Mutating a minibinder against a redoxin domain protein

The binder covers a patch of the target where hydrophobic side chains from several strands meet a short helix, bordered by loops rich in charged residues. The target is a redoxin domain-containing protein from Gammaproteobacteria, possibly a single domain of it, and the binder is a 66-residue minibinder.

Target sequence: MGDWKMVIVYRGEHCPLCTNYLNEIEKYKNDFIKLGIDIIAVSADDRAQVHEHSKKLSITYPIAHGMKAGHMMRLGLYISMPRVKPDGMSETDHVFSEPALFIINSEGRVQIIDISNAPFARPDINSILSGIKFIRENNYPIRGTYNVRLNYE

Starting binder: MKLRVKVKDLVLTVDVDNPEDRRKANKVLNEHFIEFIAKDKDVDPIALILQLLAFAASKGGEVTLE

Co-folded model of the target and the binder:
Amino acid sequence: MGDWKMVIVYRGEHCPLCTNYLNEIEKYKNDFIKLGIDIIAVSADDRAQVHEHSKKLSITYPIAHGMKAGHMMRLGLYISMPRVKPDGMSETDHVFSEPALFIINSEGRVQIIDISNAPFARPDINSILSGIKFIRENNYPIRGTYNVRLNYE
Amino acid sequence: MKLRVKVKDLVLTVDVDNPEDRRKANKVLNEHFIEFIAKDKDVDPIALILQLLAFAASKGGEVTLE
């Protein structure tokens, strides 16, 4: 089993770009496993929505459901309200997180964070895979840890 | 932030901003199915939230705000 976790936060079943990305991740699943990485996806969709979405997905890694706005806020995620489509129907029935990726290392620390406010901005999978390989082979330190508060006066 | 994790007969309340609560939650996760990597150690709050969501989903449970 992998000792690191990759958590893919996606917008939900209403997002075709998310569907494409989740399916693309599957093509690299064995490469992630070889590097010790277990994969899980998560969204604000409920259980029934994930079940229906799974019919369009060709993935073997688990999908979690039921992420709430409070979870999203604490995780630092950007939250969107559903839009009304041209046919007058809402794209979904709940608020949802915009895309994010979290990689959690064997020390229980967040190794890599990518947070976006748009479905078009997602990490390149090969770049992430290569980065993890480099980190684990070289014991590369966690970056972005300088704790500074920005004040505008 | 306090979370309530409910999975079958297991009920766990965790203040993710409290290091001792994080250690206790990590211990429970390691005992009940998920080999959480940092045994007997504190973990990042973000890592814990994500792992609790994953745990609940895998067991047909839920994580709610308290």
């Amino acid at each position: 089993m992998g000792d690191w976790k990759m958590v893919i936060v996606y917008r939900g079943e209403h997002c075709p770009l998310c569907t494409n990305y989740l399916n693309e991740i599957e093509k690299y699943k064995n490469d992630f496993i070889k590097l010790g990485i277990d994969i899980i996806a998560v969204s604000a969709d409920d259980r029934a929505q994930v079940h229906e979405h799974s019919k369009k997905l060709s993935i073997t890694y688990p999908i979690a459901h039921g992420m709430k706005a409070g979870h999203m806020m604490r995780l630092g995620l950007y939250i969107s309200m559903p839009r009304v489509k041209p046919d007058g129907m809402s794209e979904t029935d709940h608020v949802f997180s915009e895309p994010a990726l979290f990689i959690i290392n064997s020390e229980g620390r967040v190794q890599i964070i990518d947070i976006s406010n748009a479905p078009f901005a997602r990490p390149d999978i090969n770049s992430i895979l290569s980065g993890i390989k480099f980190i684990r082979e070289n014991n590369y330190p966690i970056r972005g840890t300088y704790n500074v508060r920005l004040n505008y006066e | 932030m306090k979370l309530r994790v409910k999975v079958k007969d297991l009920v766990l309340t965790v203040d993710v901003d409290n290091p001792e609560d994080r250690r206790k939650a990590n211990k429970v996760l390691n005992e009940h199915f998920i080999e959480f990597i940092a045994k007997d150690k504190d973990v990042d709050p973000i890592a814990l939230i994500l792992q609790l969501l994953a745990f609940a989903a895998s067991k047909g449970g839920e994580v709610t705000l308290e």

All structures and outcomes here are computer predictions, and none has been measured. Each mutant is made from the current lead, the best design so far, and compared with it.

What happens when binder Ser58, in the second helix, changes to Thr? Predicted binding is stronger, and this mutant becomes the current lead. Serine has no consistent contact with the target, whereas threonine rests against target Pro62. Its extra methyl group probably adds a little nonpolar contact with the proline ring.

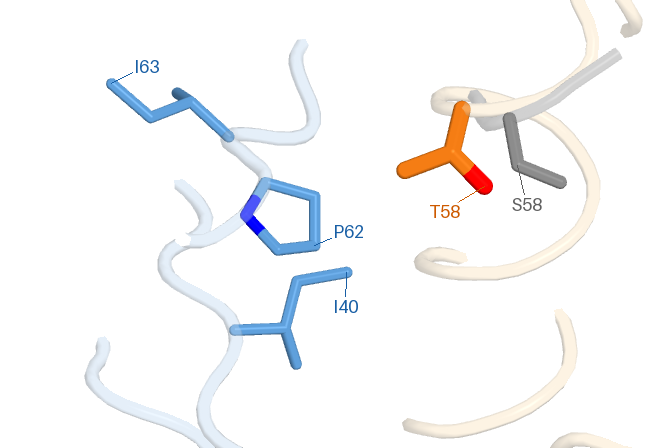
Ser58 to Thr near target Ile40, Pro62 and Ile63, with the old side chain gray, the new one orange and target residues blue. Only one of the repeated predictions is pictured each time, with dashes for its possible hydrogen bonds; a bond that most other predictions lack is treated as absent in the text.

How does Leu3 to Tyr, in the binder's first strand, fare? It scores below the current lead and is dropped. Leucine only grazes target His71. Tyrosine lies against it, but binder Leu53 loses contact with target Met67, so the larger ring may gain its contact at a neighbor's expense.

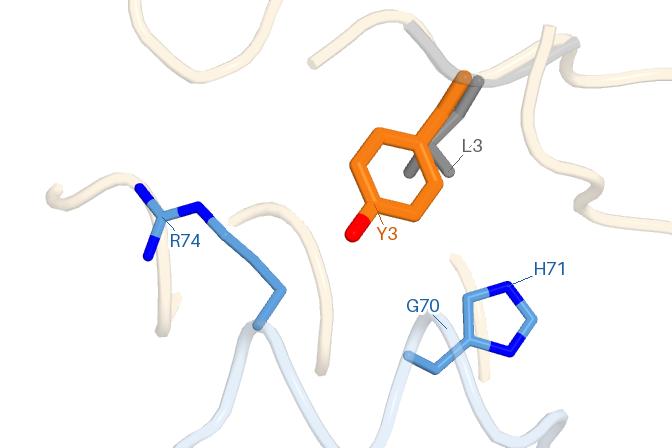
Leu3 to Tyr, with target Gly70, His71 and Arg74.

What about Asp42 to Ser, in the loop before the binder's second helix? Predicted affinity decreases sharply. Aspartate brushes target Glu107 and Arg109, and serine only Glu107. Binder Asp44 also loses a salt bridge to Arg109, and Leu53 its contact with Met67. The negative charge may help position the loop, though such light contacts do not fully explain the drop.

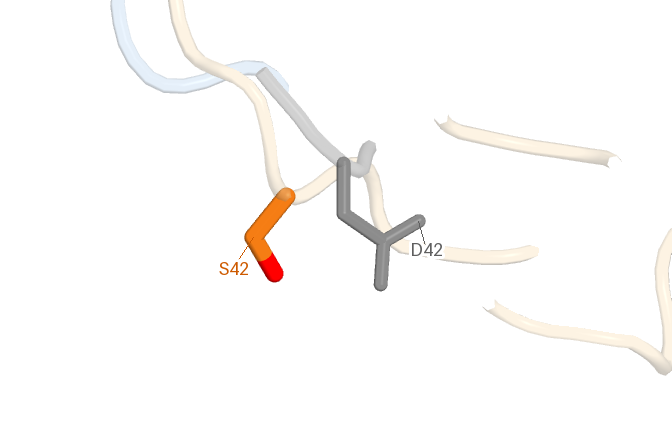
Asp42 to Ser, with no target residue close enough to be drawn.

What does Leu65 to Ile do in the binder's third strand? Predicted binding is essentially unchanged, so leucine stays. Leucine sits against target Gly70, and isoleucine reaches His71 as well, with no evident benefit.

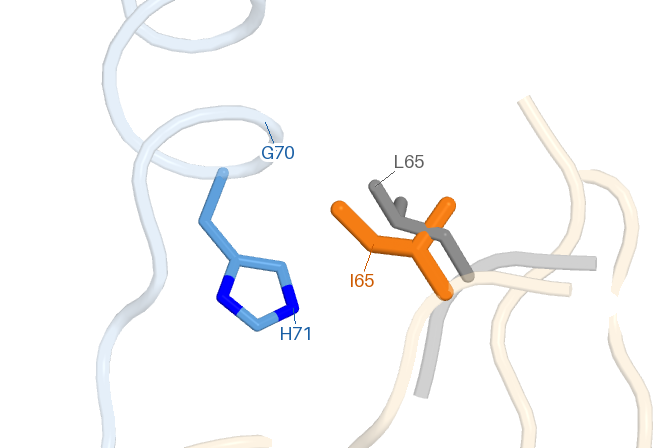
Leu65 to Ile, with target Gly70 and His71.

And the same exchange in the binder's second helix, Leu50 to Ile? It is predicted to destabilize the complex severely. Leucine nestles among target Val7, Leu75, Phe102 and Ile104, while the mutant cannot be placed reliably on the target. Isoleucine is equally hydrophobic but branches nearer the backbone, which suggests that shape matters in this pocket.

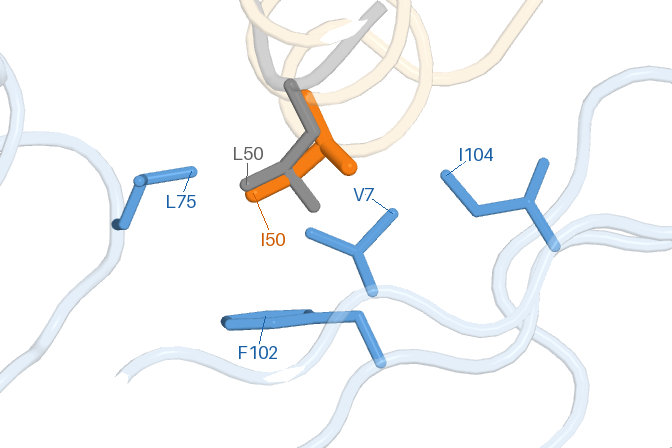
Leu50 to Ile, with target Val7, Leu75, Phe102 and Ile104.

What comes of changing binder Leu3 to His? Predicted binding is much weaker. Leucine's slight contact with target His71 can hardly explain this, and the mutant yields no dependable binding arrangement. Since tyrosine also scores below leucine, polar rings may fit poorly into the binder's own packing here.

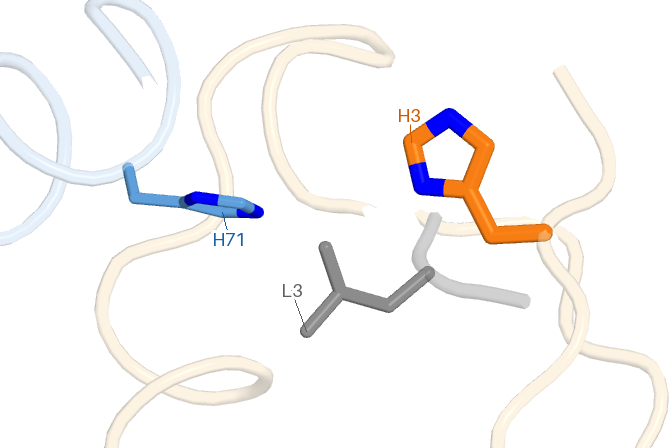
Leu3 to His, laid onto the earlier design's pose, with target His71.

How does the binder respond to Asp44 to Trp, just before its second helix? Predicted affinity decreases steeply. Aspartate makes a backbone-to-backbone hydrogen bond with target Gly108, lies along Arg109 in a salt bridge, and hydrogen-bonds to the backbone of Val110. With tryptophan the docking becomes uncertain. A bulky, uncharged ring cannot form that salt bridge and probably crowds the loop.

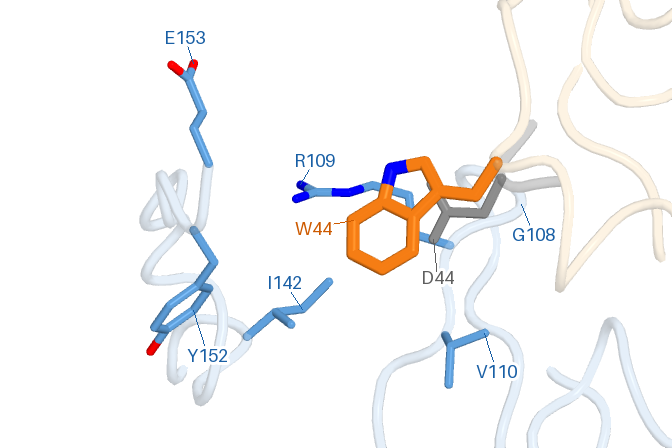
Asp44 to Trp, with target Gly108, Arg109, Val110, Ile142, Tyr152 and Glu153.

What follows from Pro45 to Arg, at the start of that helix? The mutation is predicted to weaken binding greatly. Proline only skims target Arg74, and the mutant has no trustworthy placement. Possible reasons are the loss of a rigid residue well suited to starting a helix, and repulsion between the arginines.

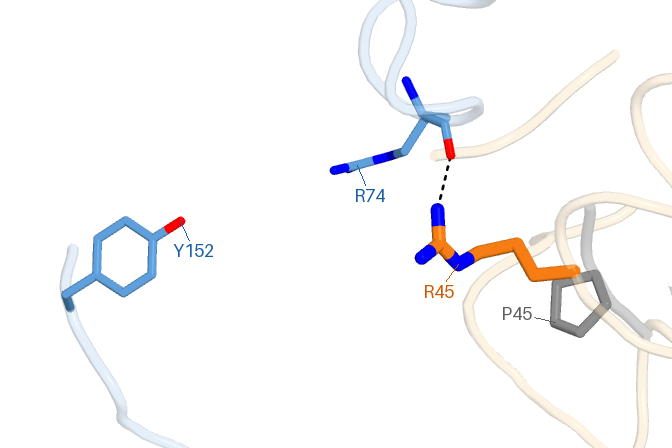
Pro45 to Arg, with target Arg74 and Tyr152.

Further along the helix, what does Leu53 to Tyr do? It is predicted to strengthen binding and is carried forward. Leucine contacts target Met67 and His71. Tyrosine keeps both, extends to Val42 and Ala64, and hydrogen-bonds to His71 and the backbone of Lys68. A ring tipped with a hydroxyl seems to suit a recess with nonpolar walls and polar partners.

The surroundings adjust too. Binder Leu3 settles against target His71, Phe33 meets Lys5, and Glu62 forms a salt bridge with Arg47, while binder Ile46 leaves target Phe102 and Leu65 leaves Gly70.

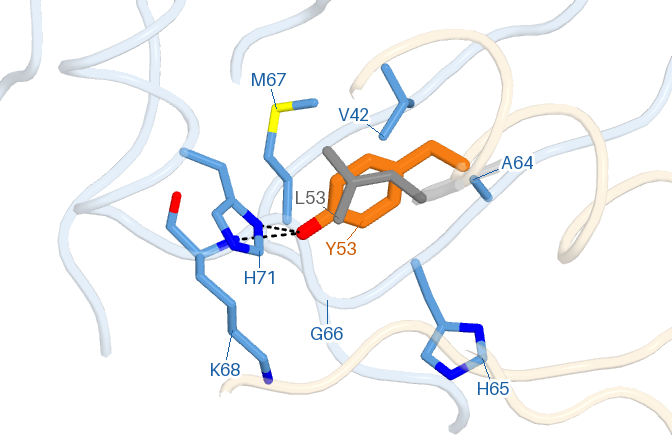
Leu53 to Tyr, with target Val42, Ala64, His65, Gly66, Met67, Lys68 and His71.

What is the effect of Asp17 to Gln, in a binder loop? The mutant scores far below the current lead. Aspartate forms a salt bridge with target Arg74, whereas neutral glutamine merely leans on it. Binder Ile46 regains target Phe102, but that apparently cannot replace the charge pair.

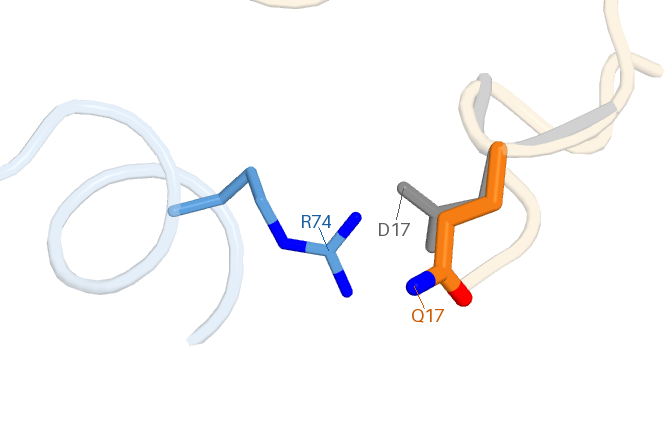
Asp17 to Gln, with target Arg74.

What if binder Tyr53 changes to Asn? Predicted binding is far weaker, so tyrosine remains. No convincing complex emerges to compare with tyrosine's broad packing and hydrogen bonds. Asparagine can hydrogen-bond, but it is probably too short to reach the same partners and lacks the nonpolar bulk of leucine or tyrosine.

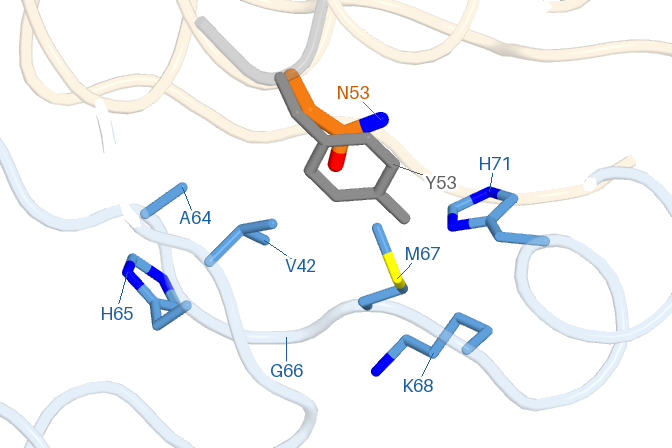
Tyr53 to Asn, with target Val42, Ala64, His65, Gly66, Met67, Lys68 and His71.

How does Leu50 to Ala fare in the same helix? Predicted affinity decreases greatly, and the binder's position is again unresolved. Alanine would leave a gap among target Val7, Leu75, Phe102 and Ile104. Taken with the isoleucine mutant, this suggests that the pocket needs both leucine's volume and its shape.

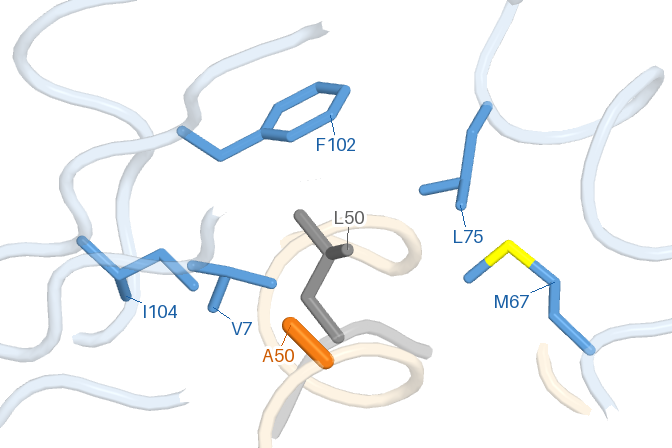
Leu50 to Ala, with target Val7, Met67, Leu75, Phe102 and Ile104.

And binder Leu65 to Met? It scores about level with the current lead and is not kept. Leucine now lies against target Lys68 and His71, and methionine does the same. This position seems tolerant of similarly sized hydrophobic residues.

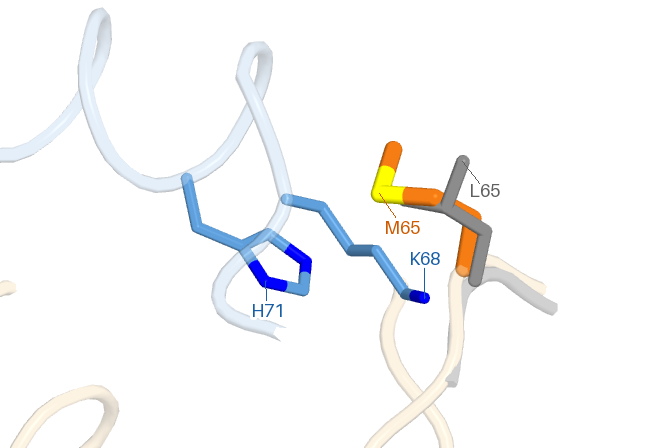
Leu65 to Met, with target Lys68 and His71.

What happens with Phe36 to Asn, in the loop after the binder's first helix? It is predicted to stabilize the complex and becomes the current lead. Phenylalanine lightly touches target Asp3 and Ser106, and asparagine only Asp3. Binder Ile34 gains contact with target Asp3 and Ala47 with Arg109, while Asp44 loses its salt bridge. A smaller, polar residue may let the loop settle against this polar rim, but the contacts give no clear cause.

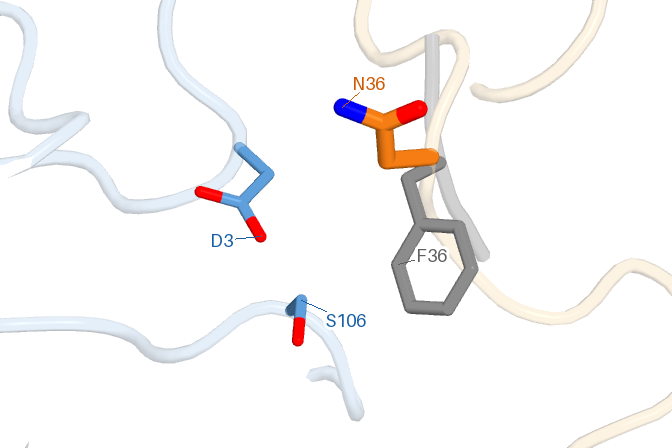
Phe36 to Asn, with target Asp3 and Ser106.

What about Val11 to Thr, in the binder's second strand? Predicted affinity holds roughly steady, and valine stays. Neither residue makes lasting contact with the target, and their similar branched shapes probably suit the strand equally.

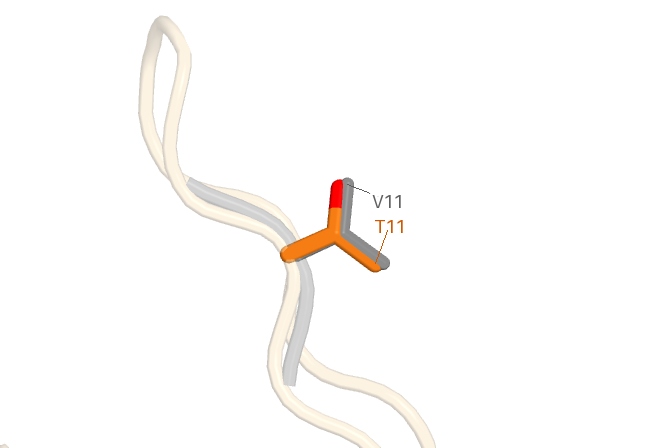
Val11 to Thr, with no target residue close enough to be drawn.

What does Gln51 to Gly do in the binder's second helix? Predicted binding is much weaker. Glutamine rests on target Ile104, which glycine hardly reaches. Binder Ile34, Ile37 and Ala47 lose contacts with target Asp3, Ser106 and Arg109 respectively, although Arg109 gains a backbone hydrogen bond from binder Asp42 and a salt bridge with Asp44. Glycine likely both uncovers Ile104 and loosens the helix.

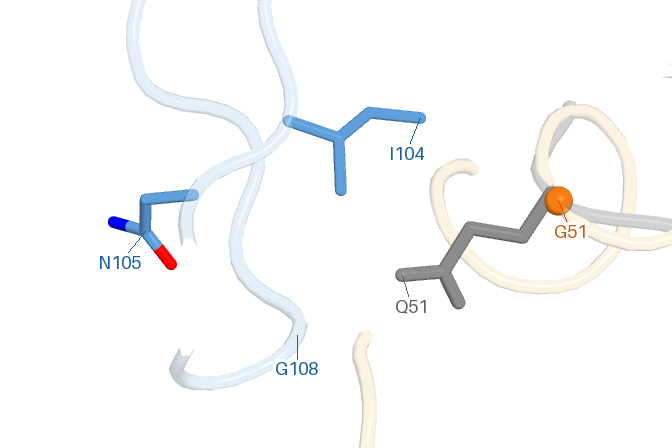
Gln51 to Gly, with target Ile104, Asn105 and Gly108.

How does Phe33 to Leu, in the binder's first helix, compare? It scores below the current lead. Phenylalanine lies against target Met1 and Lys5, while leucine keeps no regular contact. Binder Ile34 also parts from target Asp3 and Lys5, and Ile37 from Ser106. The Asp44 salt bridge returns and binder Ala57 meets target Ile63, but the ring's reach appears more valuable.

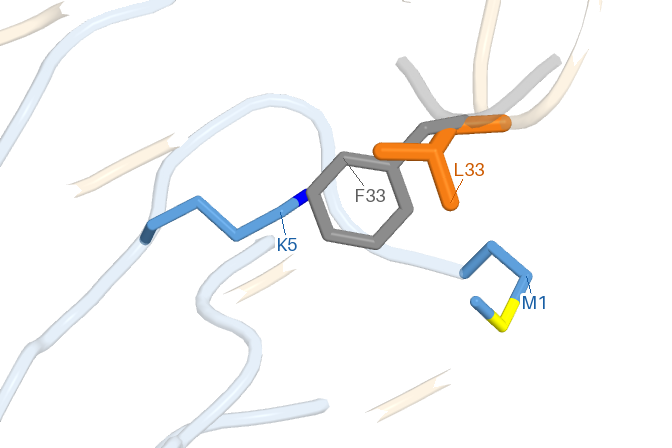
Phe33 to Leu, with target Met1 and Lys5.

The best design overall carries Ser58 to Thr, Leu53 to Tyr and Phe36 to Asn. Its predicted binding is far stronger than the starting binder's, and its interface is modelled with confidence.

Final binder: MKLRVKVKDLVLTVDVDNPEDRRKANKVLNEHFIENIAKDKDVDPIALILQLYAFAATKGGEVTLE

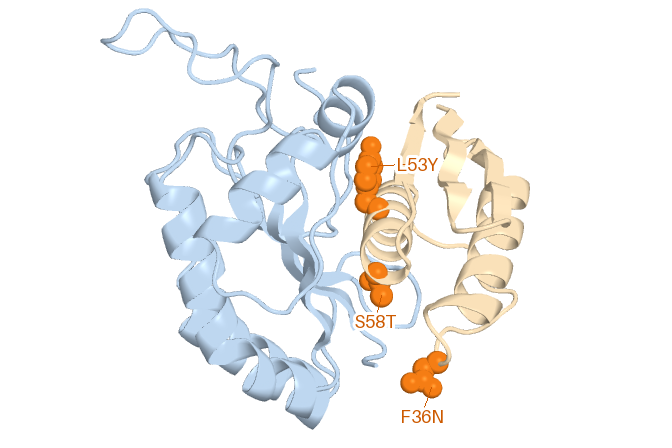
The final complex, with the target pale blue, the binder pale orange and side chains that differ from the start as orange spheres.

The predictions favor a binder whose second helix fills the target's hydrophobic patch. Leu50 fits among target Val7, Leu75, Phe102 and Ile104, with binder Ile46, Ala47, Ile49 and Gln51 covering nearby surface. Position 53 does best with tyrosine, which combines packing with hydrogen bonds to target His71 and the Lys68 backbone. Threonine is preferred to serine at 58, although its Pro62 contact is not evident in the final complex.

Around the rim, the predictions favor a negative charge at binder position 17 for target Arg74, an aromatic ring at 33, small polar asparagine at 36, and the original Asp42, Asp44 and Pro45. Asp44 retains its hydrogen bonds to the target backbone in the final design, while its salt bridge appears dispensable. Positions 11 and 65 accept the conservative changes tried. The changes to avoid are shrinking or reshaping Leu50, a short polar residue at 53, glycine at 51, polar rings at 3, arginine at 45, and neutral replacements for the aspartates at 17, 42 and 44.